User: My target is a copper amine oxidase N-terminal domain-containing protein from Paenibacillus. The site spans several strands and neighbouring loops and helices, and I start from a 63-residue minibinder.

Target: MWLLLCMTLLFSPNQAIPQLTVTQPIAGAAQVELFDTDKERVVERFDNSASFQVVAQSLLNSVNGRVMEINPSLSRAMIVKIPLAPPKKLIHTPSGINTTISDVYVIMSRERPRPYMILRTTENETLLVEFAEETAELKKLVHLTP

Starting binder: QREARRRILAALIENPGEYIRAIVDEIVRANGPDADEEIRRRARDLYLAEVLDFMFEYLRDDD

Co-folded model of the target and the binder:
């Protein structure tokens, strides 16, 4: 019900949201985006450089568990979307993870003791994971204060 | 309009539990209370996937 209500508001007959003409390169060239949940918008976009791919791989390599809370905070957060080009394999046997990741979302909320990640798989599944790597290098790349 | 989209996002962020709870209540009713933690996390994951798509795909301002 809630999703139908949201979709109805977004696609009402009086809105001029052209579905086809709002296209951006998706495969391989998609930008890194920084979303500020306090401002409720993408505040900066970046070329998806090798540095971002290396940081994303390092974060994935440090996955050490799944997020267990039912309602992890998105409030007062900075969210970095890193499309993976190419998609990267993630294997973490203790958590039962053996899949290929297409997108990484790093969630840095001031309401949570540690950042977490939301991962989108190539099969369009979603995983929430904890990780051990520090976010300092990522913050530097997206111009956030450590 | 951008302001309307932002109001929708704020509602999504403020009330994630209502959507998740509605899905979980239906599934728990069918499966019993002891099986509901993993089901709750799956509902959470579906919800967060929709919120992220809304943030990065539907709220994108293309100048």
């Amino acid at each position: 019900m809630w999703l139908l209500l949201c979709m109805t508001l977004l696609f009402s007959p009086n809105q001029a949201i052209p579905q086809l003409t709002v296209t951006q390169p998706i495969a391989g060239a998609a930008q890194v985006e920084l979303f500020d949940t306090d401002k409720e918008r993408v505040v900066e976009r970046f070329d998806n450089s090798a540095s971002f791919q290396v940081v994303a791989q390092s974060l994935l390599n440090s996955v050490n568990g799944r997020v267990m809370e039912i309602n992890p905070s998105l409030s007062r957060a900075m969210i970095v979307k890193i499309p993976l080009a190419p998609p990267k394999k993630l294997i973490h046997t203790p958590s039962g993870i053996n899949t290929t990741i297409s997108d990484v979302y790093v969630i840095m909320s001031r309401e949570r003791p540690r950042p977490y990640m939301i991962l989108r798989t190539t099969e369009n599944e979603t995983l929430l994971v904890e990780f051990a790597e520090e976010t300092a290098e990522l913050k530097k790349l997206v111009h956030l204060t450590p | 309009q951008r302001e309307a989209r932002r109001r929708i996002l704020a509602a999504l962020i403020e009330n994630p539990g209502e959507y998740i709870r509605a899905i979980v209540d239906e599934i728990v009713r069918a499966n019993g209370p002891d099986a509901d933690e993993e089901i709750r996390r799956r509902a959470r994951d579906l919800y967060l996937a929709e919120v992220l798509d809304f943030m990065f795909e539907y709220l994108r301002d293309d100048d």

Expert: Every structure and outcome here is a computed prediction, not an assay result.

User: Binder loop residue Leu59 grazes target Glu40. Should I expect Leu59 to Gly to leave binding intact?

Expert: Yes, predicted binding is about equal, so the start remains the running best. Gly59 makes a backbone hydrogen bond with target Val42, which requires no side chain.

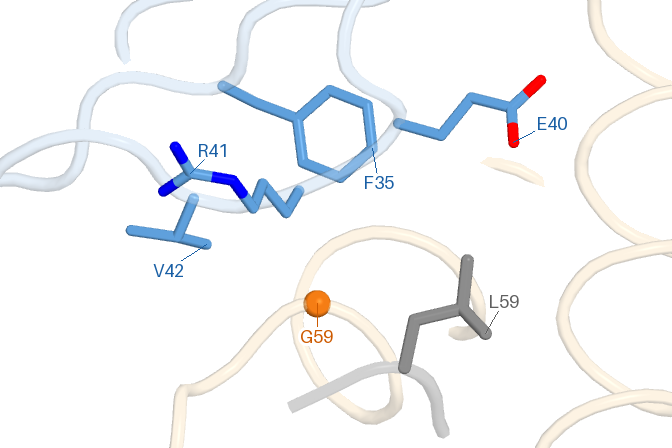
Leu59 to Gly near target Glu40 and Val42, with old side chains gray, new ones orange and target residues blue. Dashes in these pictures mark polar contacts in a single prediction; a bond that most other predictions lack is treated as absent in the text.

User: Take Arg5 to Lys, Ile20 to Leu, Asp45 to Glu and Leu52 to Ile. Arg5 has no steady partner, Ile20 touches target Ile70, Asp45 target Thr126, and Leu52 target Tyr105 and Ile118. Would this variant lose grip?

Expert: No, its modelled grip is similar, and the changes are dropped. Ile52 keeps its neighbours and adds target Ile79, while Glu45 pairs with target Arg66, without net benefit.

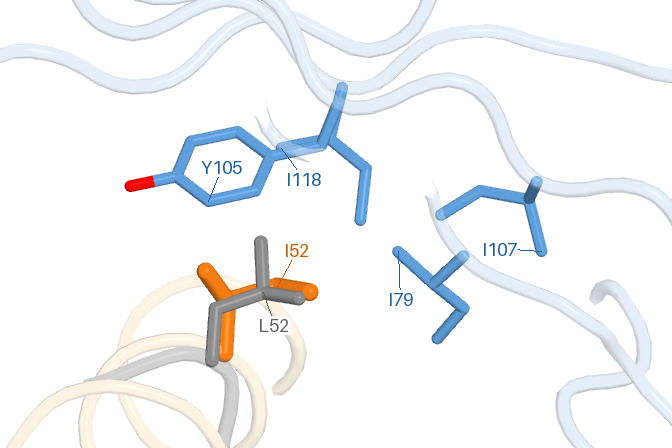
Leu52 to Ile beside target Ile79, Tyr105 and Ile118.

User: Ala10 grazes target Glu40, and Glu57 target Lys81. In helix 3, Asp45 and Ala49 touch target Thr126, and Ala49's backbone bonds to target Arg120. Before I order Ala10 to Arg, Asp45 to Asn, Ala49 to Gly and Glu57 to Arg, do they hurt?

Expert: No, they are predicted to help, giving a new running best. Arg10 forms a salt bridge with target Glu40, and Asn45 hydrogen-bonds to target Thr126's backbone. Both may contribute, though neither is isolated.

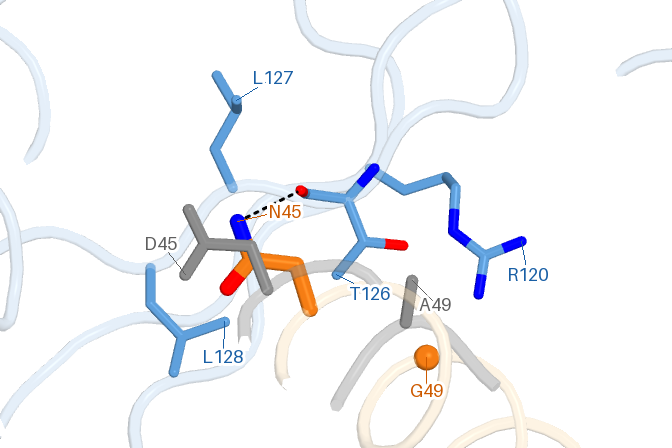
Asp45 to Asn and Ala49 to Gly near target Arg120 and Thr126.

User: Arg6 and Arg10 contact target Glu40, and Met55 target Phe35 and Ile79. Would Arg6 to Ile, Arg10 to Lys and Met55 to Leu be worth keeping?

Expert: No, predicted binding declines. The binder shifts, the Glu40 bridge disappears and Leu55 misses target Ile79, suggesting the replacements lack reach.

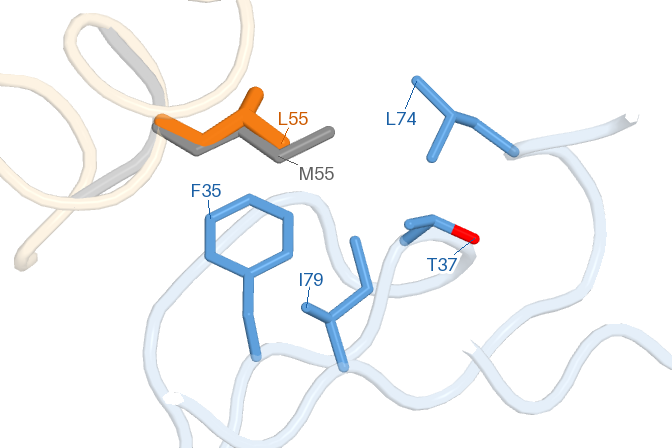
Met55 to Leu near target Phe35 and Ile79.

User: Binder Arg41 hydrogen-bonds to target Met68's backbone. Is Arg41 to Ile better or worse than the running best?

Expert: Neither; computed binding looks about equal, so Arg stays. Ile41 only brushes target Met68 and Ile70, so that bond seems dispensable.

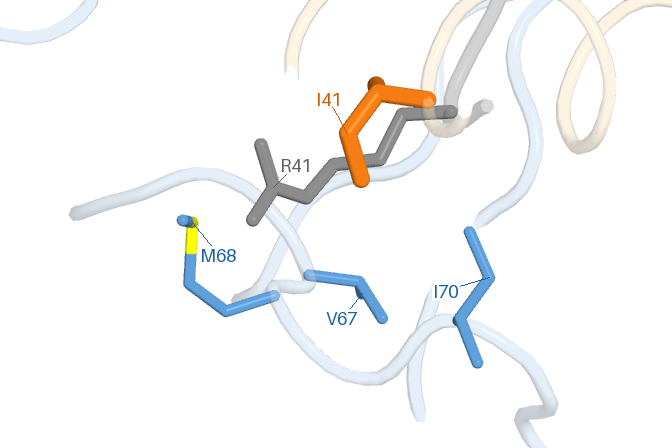
Arg41 to Ile near target Met68 and Ile70.

User: Ile13 touches target Ser75, and Gly17 grazes target Asn71. Should Ile13 to Leu and Gly17 to Asp, together with Arg41 to Ile, alter binding?

Expert: Yes, for the better in the prediction, and all three carry forward. The binder repositions, Leu13 meets target Leu74 and Asp17 hydrogen-bonds to Asn71. Since Ile41 alone is neutral, these two probably supply the gain.

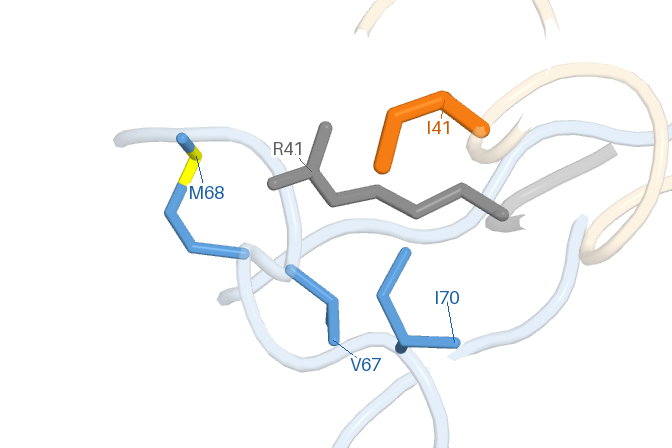
Arg41 to Ile beside target Val67, Met68 and Ile70.

User: Leu48 nestles among target Pro72, Leu74, Ile118 and Leu128. Would Leu48 to Val lose grip?

Expert: No, its expected grip is similar, though Leu stays. In a shifted pose, Val48 retains Ile118 and Leu128, which apparently suffice.

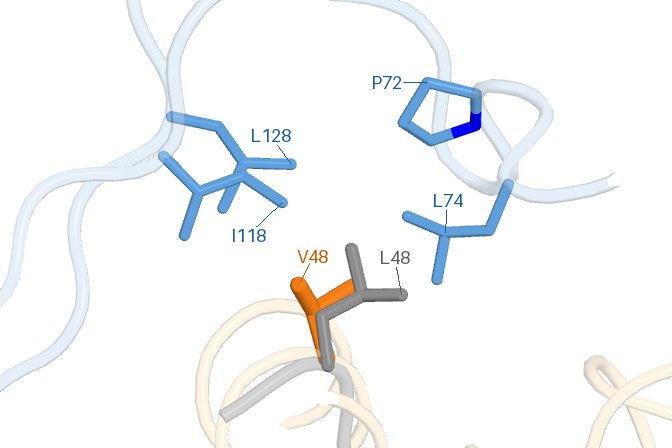
Leu48 to Val among target Pro72, Leu74, Ile118 and Leu128.

User: In the tail, Leu59 contacts target Phe35 and Val42, while Arg60 and Asp61 pair with target Glu33 and Arg45 respectively. Do Leu59 to Gly, Arg60 to Ser and Asp61 to Arg hurt?

Expert: Yes, predicted binding suffers. The binder moves, losing both salt bridges and the Val42 backbone bond. Poorer charge matching is a plausible cause.

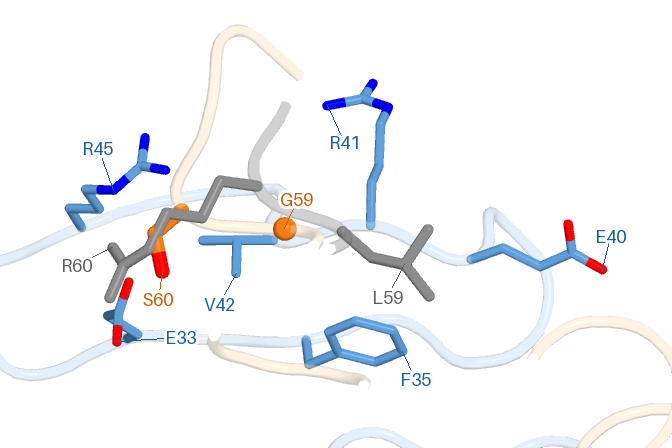
Arg60 to Ser and Leu59 to Gly near target Glu33, Val42 and Arg45.

User: Ile41 skims target Met68 and Ile70. Would Ile41 to Leu be worth keeping?

Expert: No, modelled binding declines. Leu41 rests against Met68 and binder Glu38 pairs with target Arg66, so the contacts don't explain the loss.

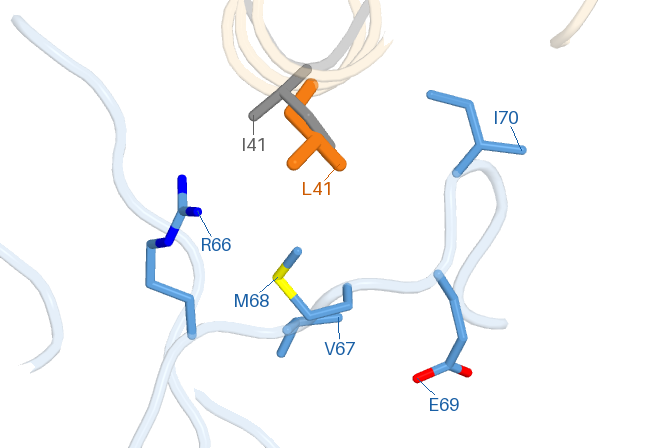
Ile41 to Leu near target Arg66 and Met68.

User: Phe56 sits among target Glu33, Phe35, Val42, Ile79, Lys81 and Tyr105. Tyr58 touches target Leu20, Asp63 grazes target Arg45, and Tyr19 lacks a steady partner. Is a round of Tyr19 to Ser, Phe56 to His, Tyr58 to Phe and Asp63 to Gly better or worse?

Expert: Far worse by prediction, and the binder cannot be placed reliably. Polar histidine may suit Phe56's largely hydrophobic pocket poorly, but any of the four could contribute.

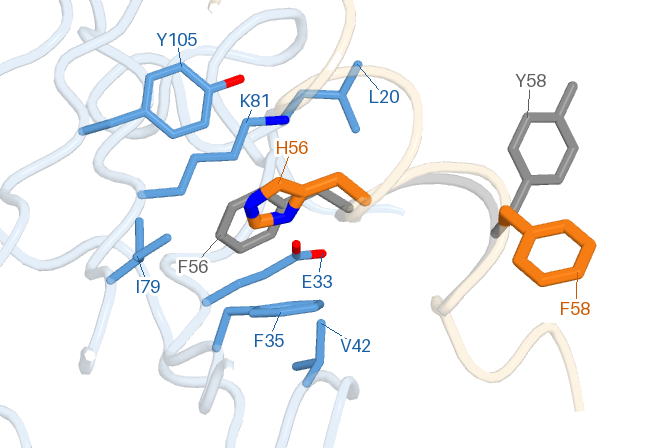
Phe56 to His and Tyr58 to Phe with target Leu20, Phe35 and Tyr105.

User: Arg5 has no lasting contact, and Glu50 touches target Leu4. Should Arg5 to Tyr with Glu50 to Ala alter binding?

Expert: Yes, predicted binding improves, making this the running best. Tyr5 stays unengaged, but Ala50 meets target Leu10, and the shifted binder gains target Trp2, Leu3 and Cys6. Removing a charge may let this hydrophobic helix settle closer.

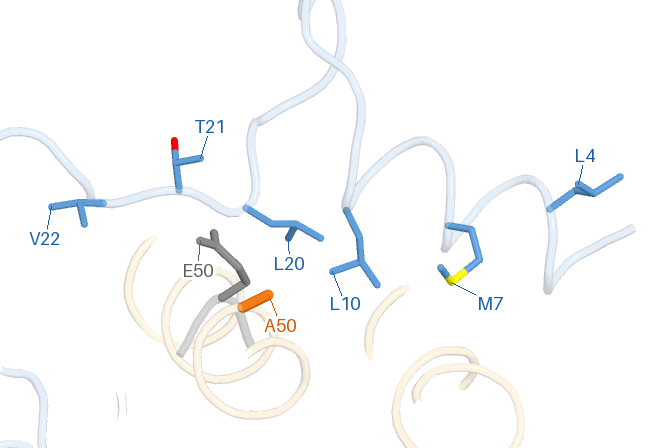
Glu50 to Ala near target Leu4 and Leu10.

User: Binder loop residue Pro33 has no steady target contact. Would Pro33 to Val lose grip?

Expert: No, its computed grip tightens, and Val is kept. It has no steady partner either, and although binder Arg60 gains a hydrogen bond to target Arg45, the cause is unclear.

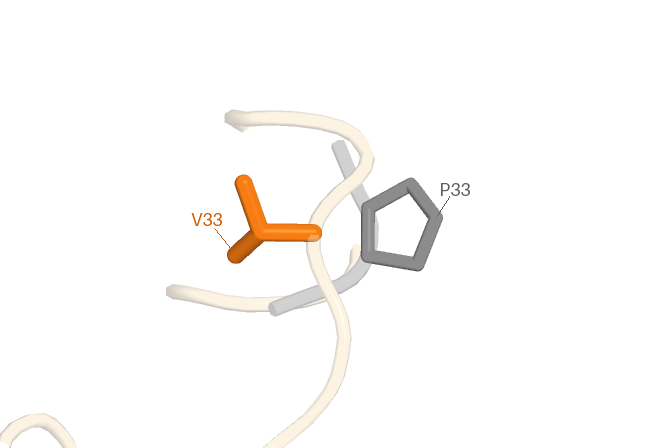
Pro33 to Val, with no target residue close enough to draw.

User: Leu12 touches target Cys6 and Leu10, Leu13 target Leu74, and Leu52 target Ile79, Tyr105 and Ile118. Tyr47 grazes target Leu10. Before I order Leu12 to Gly, Leu13 to Met, Tyr47 to Gly and Leu52 to Ala, do they hurt?

Expert: Yes, predicted binding suffers badly. Both glycines disengage, Met13 moves to target Thr37 and Ala52 keeps only Tyr105. Lost hydrophobic packing and helices loosened by glycine are likely reasons.

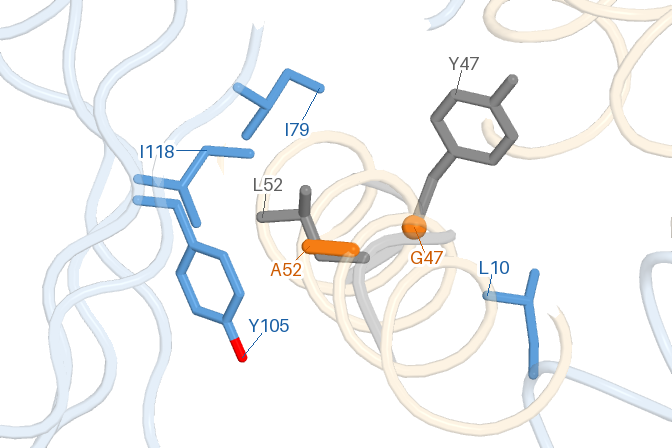
Leu52 to Ala and Tyr47 to Gly near target Leu10 and Tyr105.

User: Ile41 still skims target Met68 and Ile70. Would reverting Ile41 to Arg be worthwhile?

Expert: Not especially; predicted binding barely moves, and Ile stays. Arg41 leans on Met68, again apparently adding little.

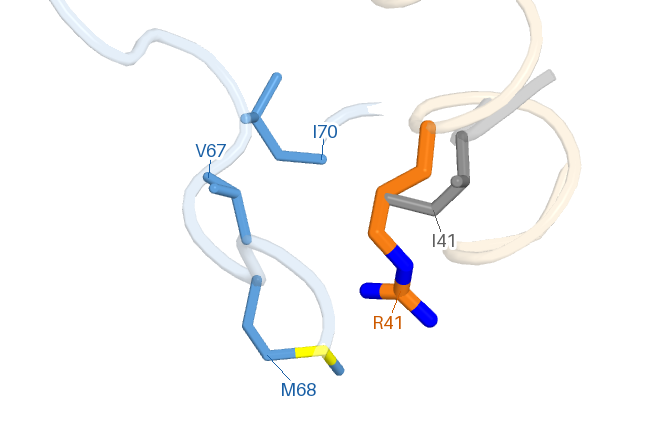
Ile41 to Arg near target Met68 and Ile70.

User: Gly49 bonds to target Arg120, Ala50 touches target Leu10, and Arg60 pairs with target Glu33. Do Gly49 to Ala, Ala50 to Glu and Arg60 to Pro leave binding better or worse?

Expert: Worse, as modelled. The binder shifts, Ala49 loses the Arg120 bond, Glu50 only brushes target Leu3 and Pro60 disengages. The lost bridge and a charge beside the hydrophobic helix may both matter.

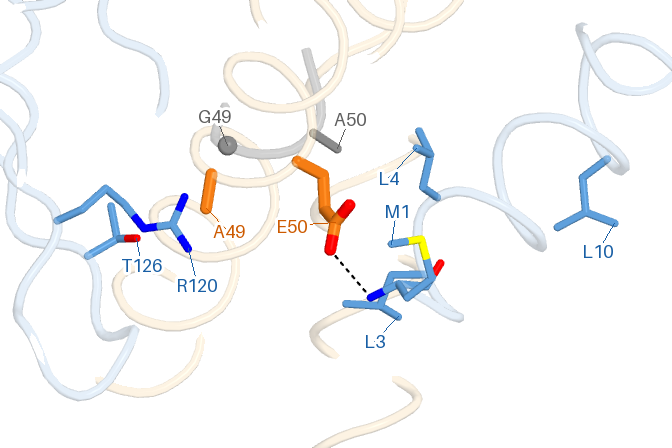
Ala50 to Glu and Gly49 to Ala near target Leu3, Leu10 and Arg120.

User: Tyr58 now grazes target Gln15. Should Tyr58 to Lys leave binding intact?

Expert: Yes, it is predicted to, though Tyr stays. Lys58 finds no steady partner, suggesting the ring contributes little.

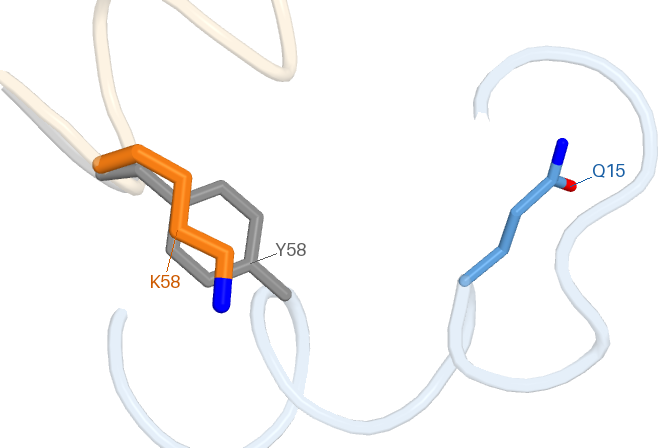
Tyr58 to Lys near target Gln15.

User: Phe56 still fills the pocket around target Phe35 and Tyr105. Would Phe56 to Trp lose grip?

Expert: No, its expected grip is about the same, and Phe remains. Trp56 keeps the same neighbours and hydrogen-bonds to target Glu33, so a larger aromatic seems to fit.

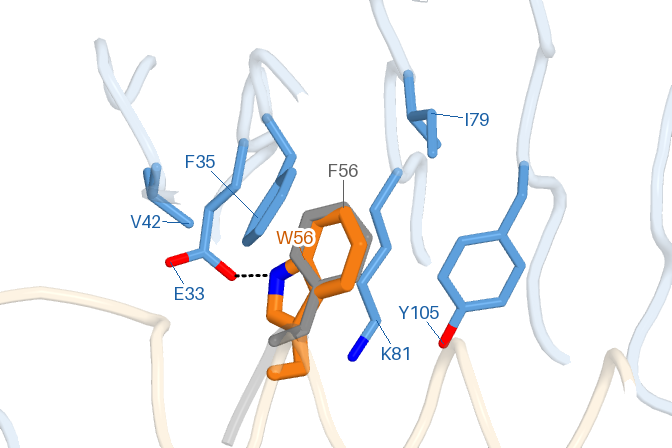
Phe56 to Trp among target Glu33, Phe35 and Tyr105.

User: Ile8 touches target Leu9, Ala50 target Leu10, and Leu52 target Ile79, Tyr105 and Ile118. Asp62 pairs with target Arg41. Do Ile8 to Leu, Ala50 to Ile, Leu52 to Tyr and Asp62 to Asn hurt?

Expert: Yes, predicted binding falls sharply this round. Tyr52 adds target Leu74 and Ile107, but Leu8 and Ile50 disengage and Asn62 loses the bridge. Extra bulk may pry the target's hydrophobic helix away.

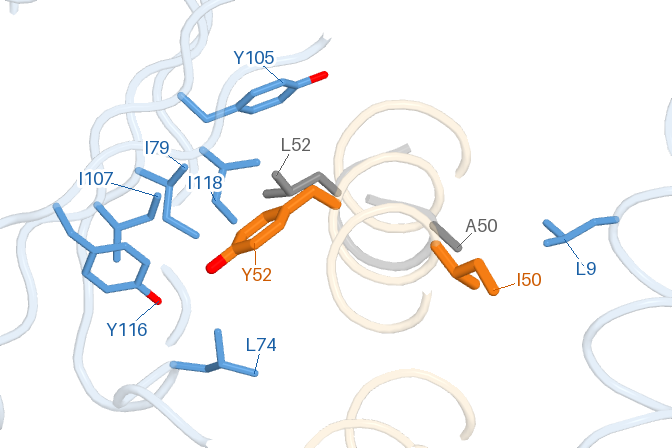
Leu52 to Tyr and Ala50 to Ile near target Leu9, Tyr105 and Ile107.

User: Arg60 pairs with target Glu33 and hydrogen-bonds to target Arg45. Would Arg60 to Lys be worth keeping?

Expert: Not especially; computed binding hardly differs, so Arg stays. Lys60 preserves the salt bridge, suggesting either positive side chain serves.

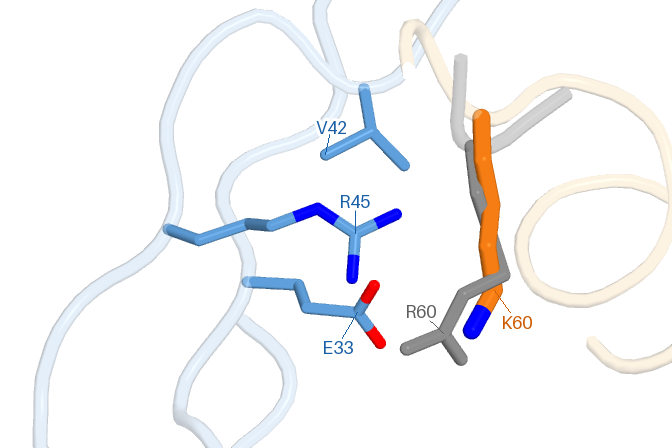
Arg60 to Lys near target Glu33 and Arg45.

User: Which design is best overall?

Expert: The one completed by Pro33 to Val. It is predicted to bind far better than the start, with a confidently modelled interface.

Final binder: QREAYRRILRALLENPDEYIRAIVDEIVRANGVDADEEIRIRARNLYLGAVLDFMFRYLRDDD

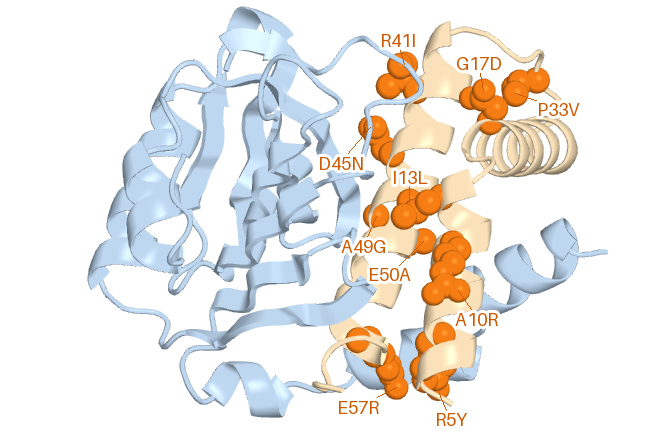
The final complex, target pale blue and binder pale orange, with side chains that differ from the start as orange spheres.

User: What does this target want from a binder?

Expert: The predictions favor a hydrophobic face on binder helix 3 against the target's strands: Leu or Val at 48, Leu or Ile at 52, Met55, and Phe or Trp at 56. Binder Ile8, Leu12 and a small Ala50 meet the target's hydrophobic helix.

Around that core, they favor matched polar partners: binder Arg10 with target Glu40, Asp17 with target Asn71, Asn45 with target Thr126, and Arg or Lys at 60 with target Glu33.

They disfavor Leu at binder position 41. They also argue against Ala or Tyr at 52, His at 56, charge or bulk at 50, Gly at 12 and 47, and breaking the tail's salt bridges, although those warnings all rest on combined changes.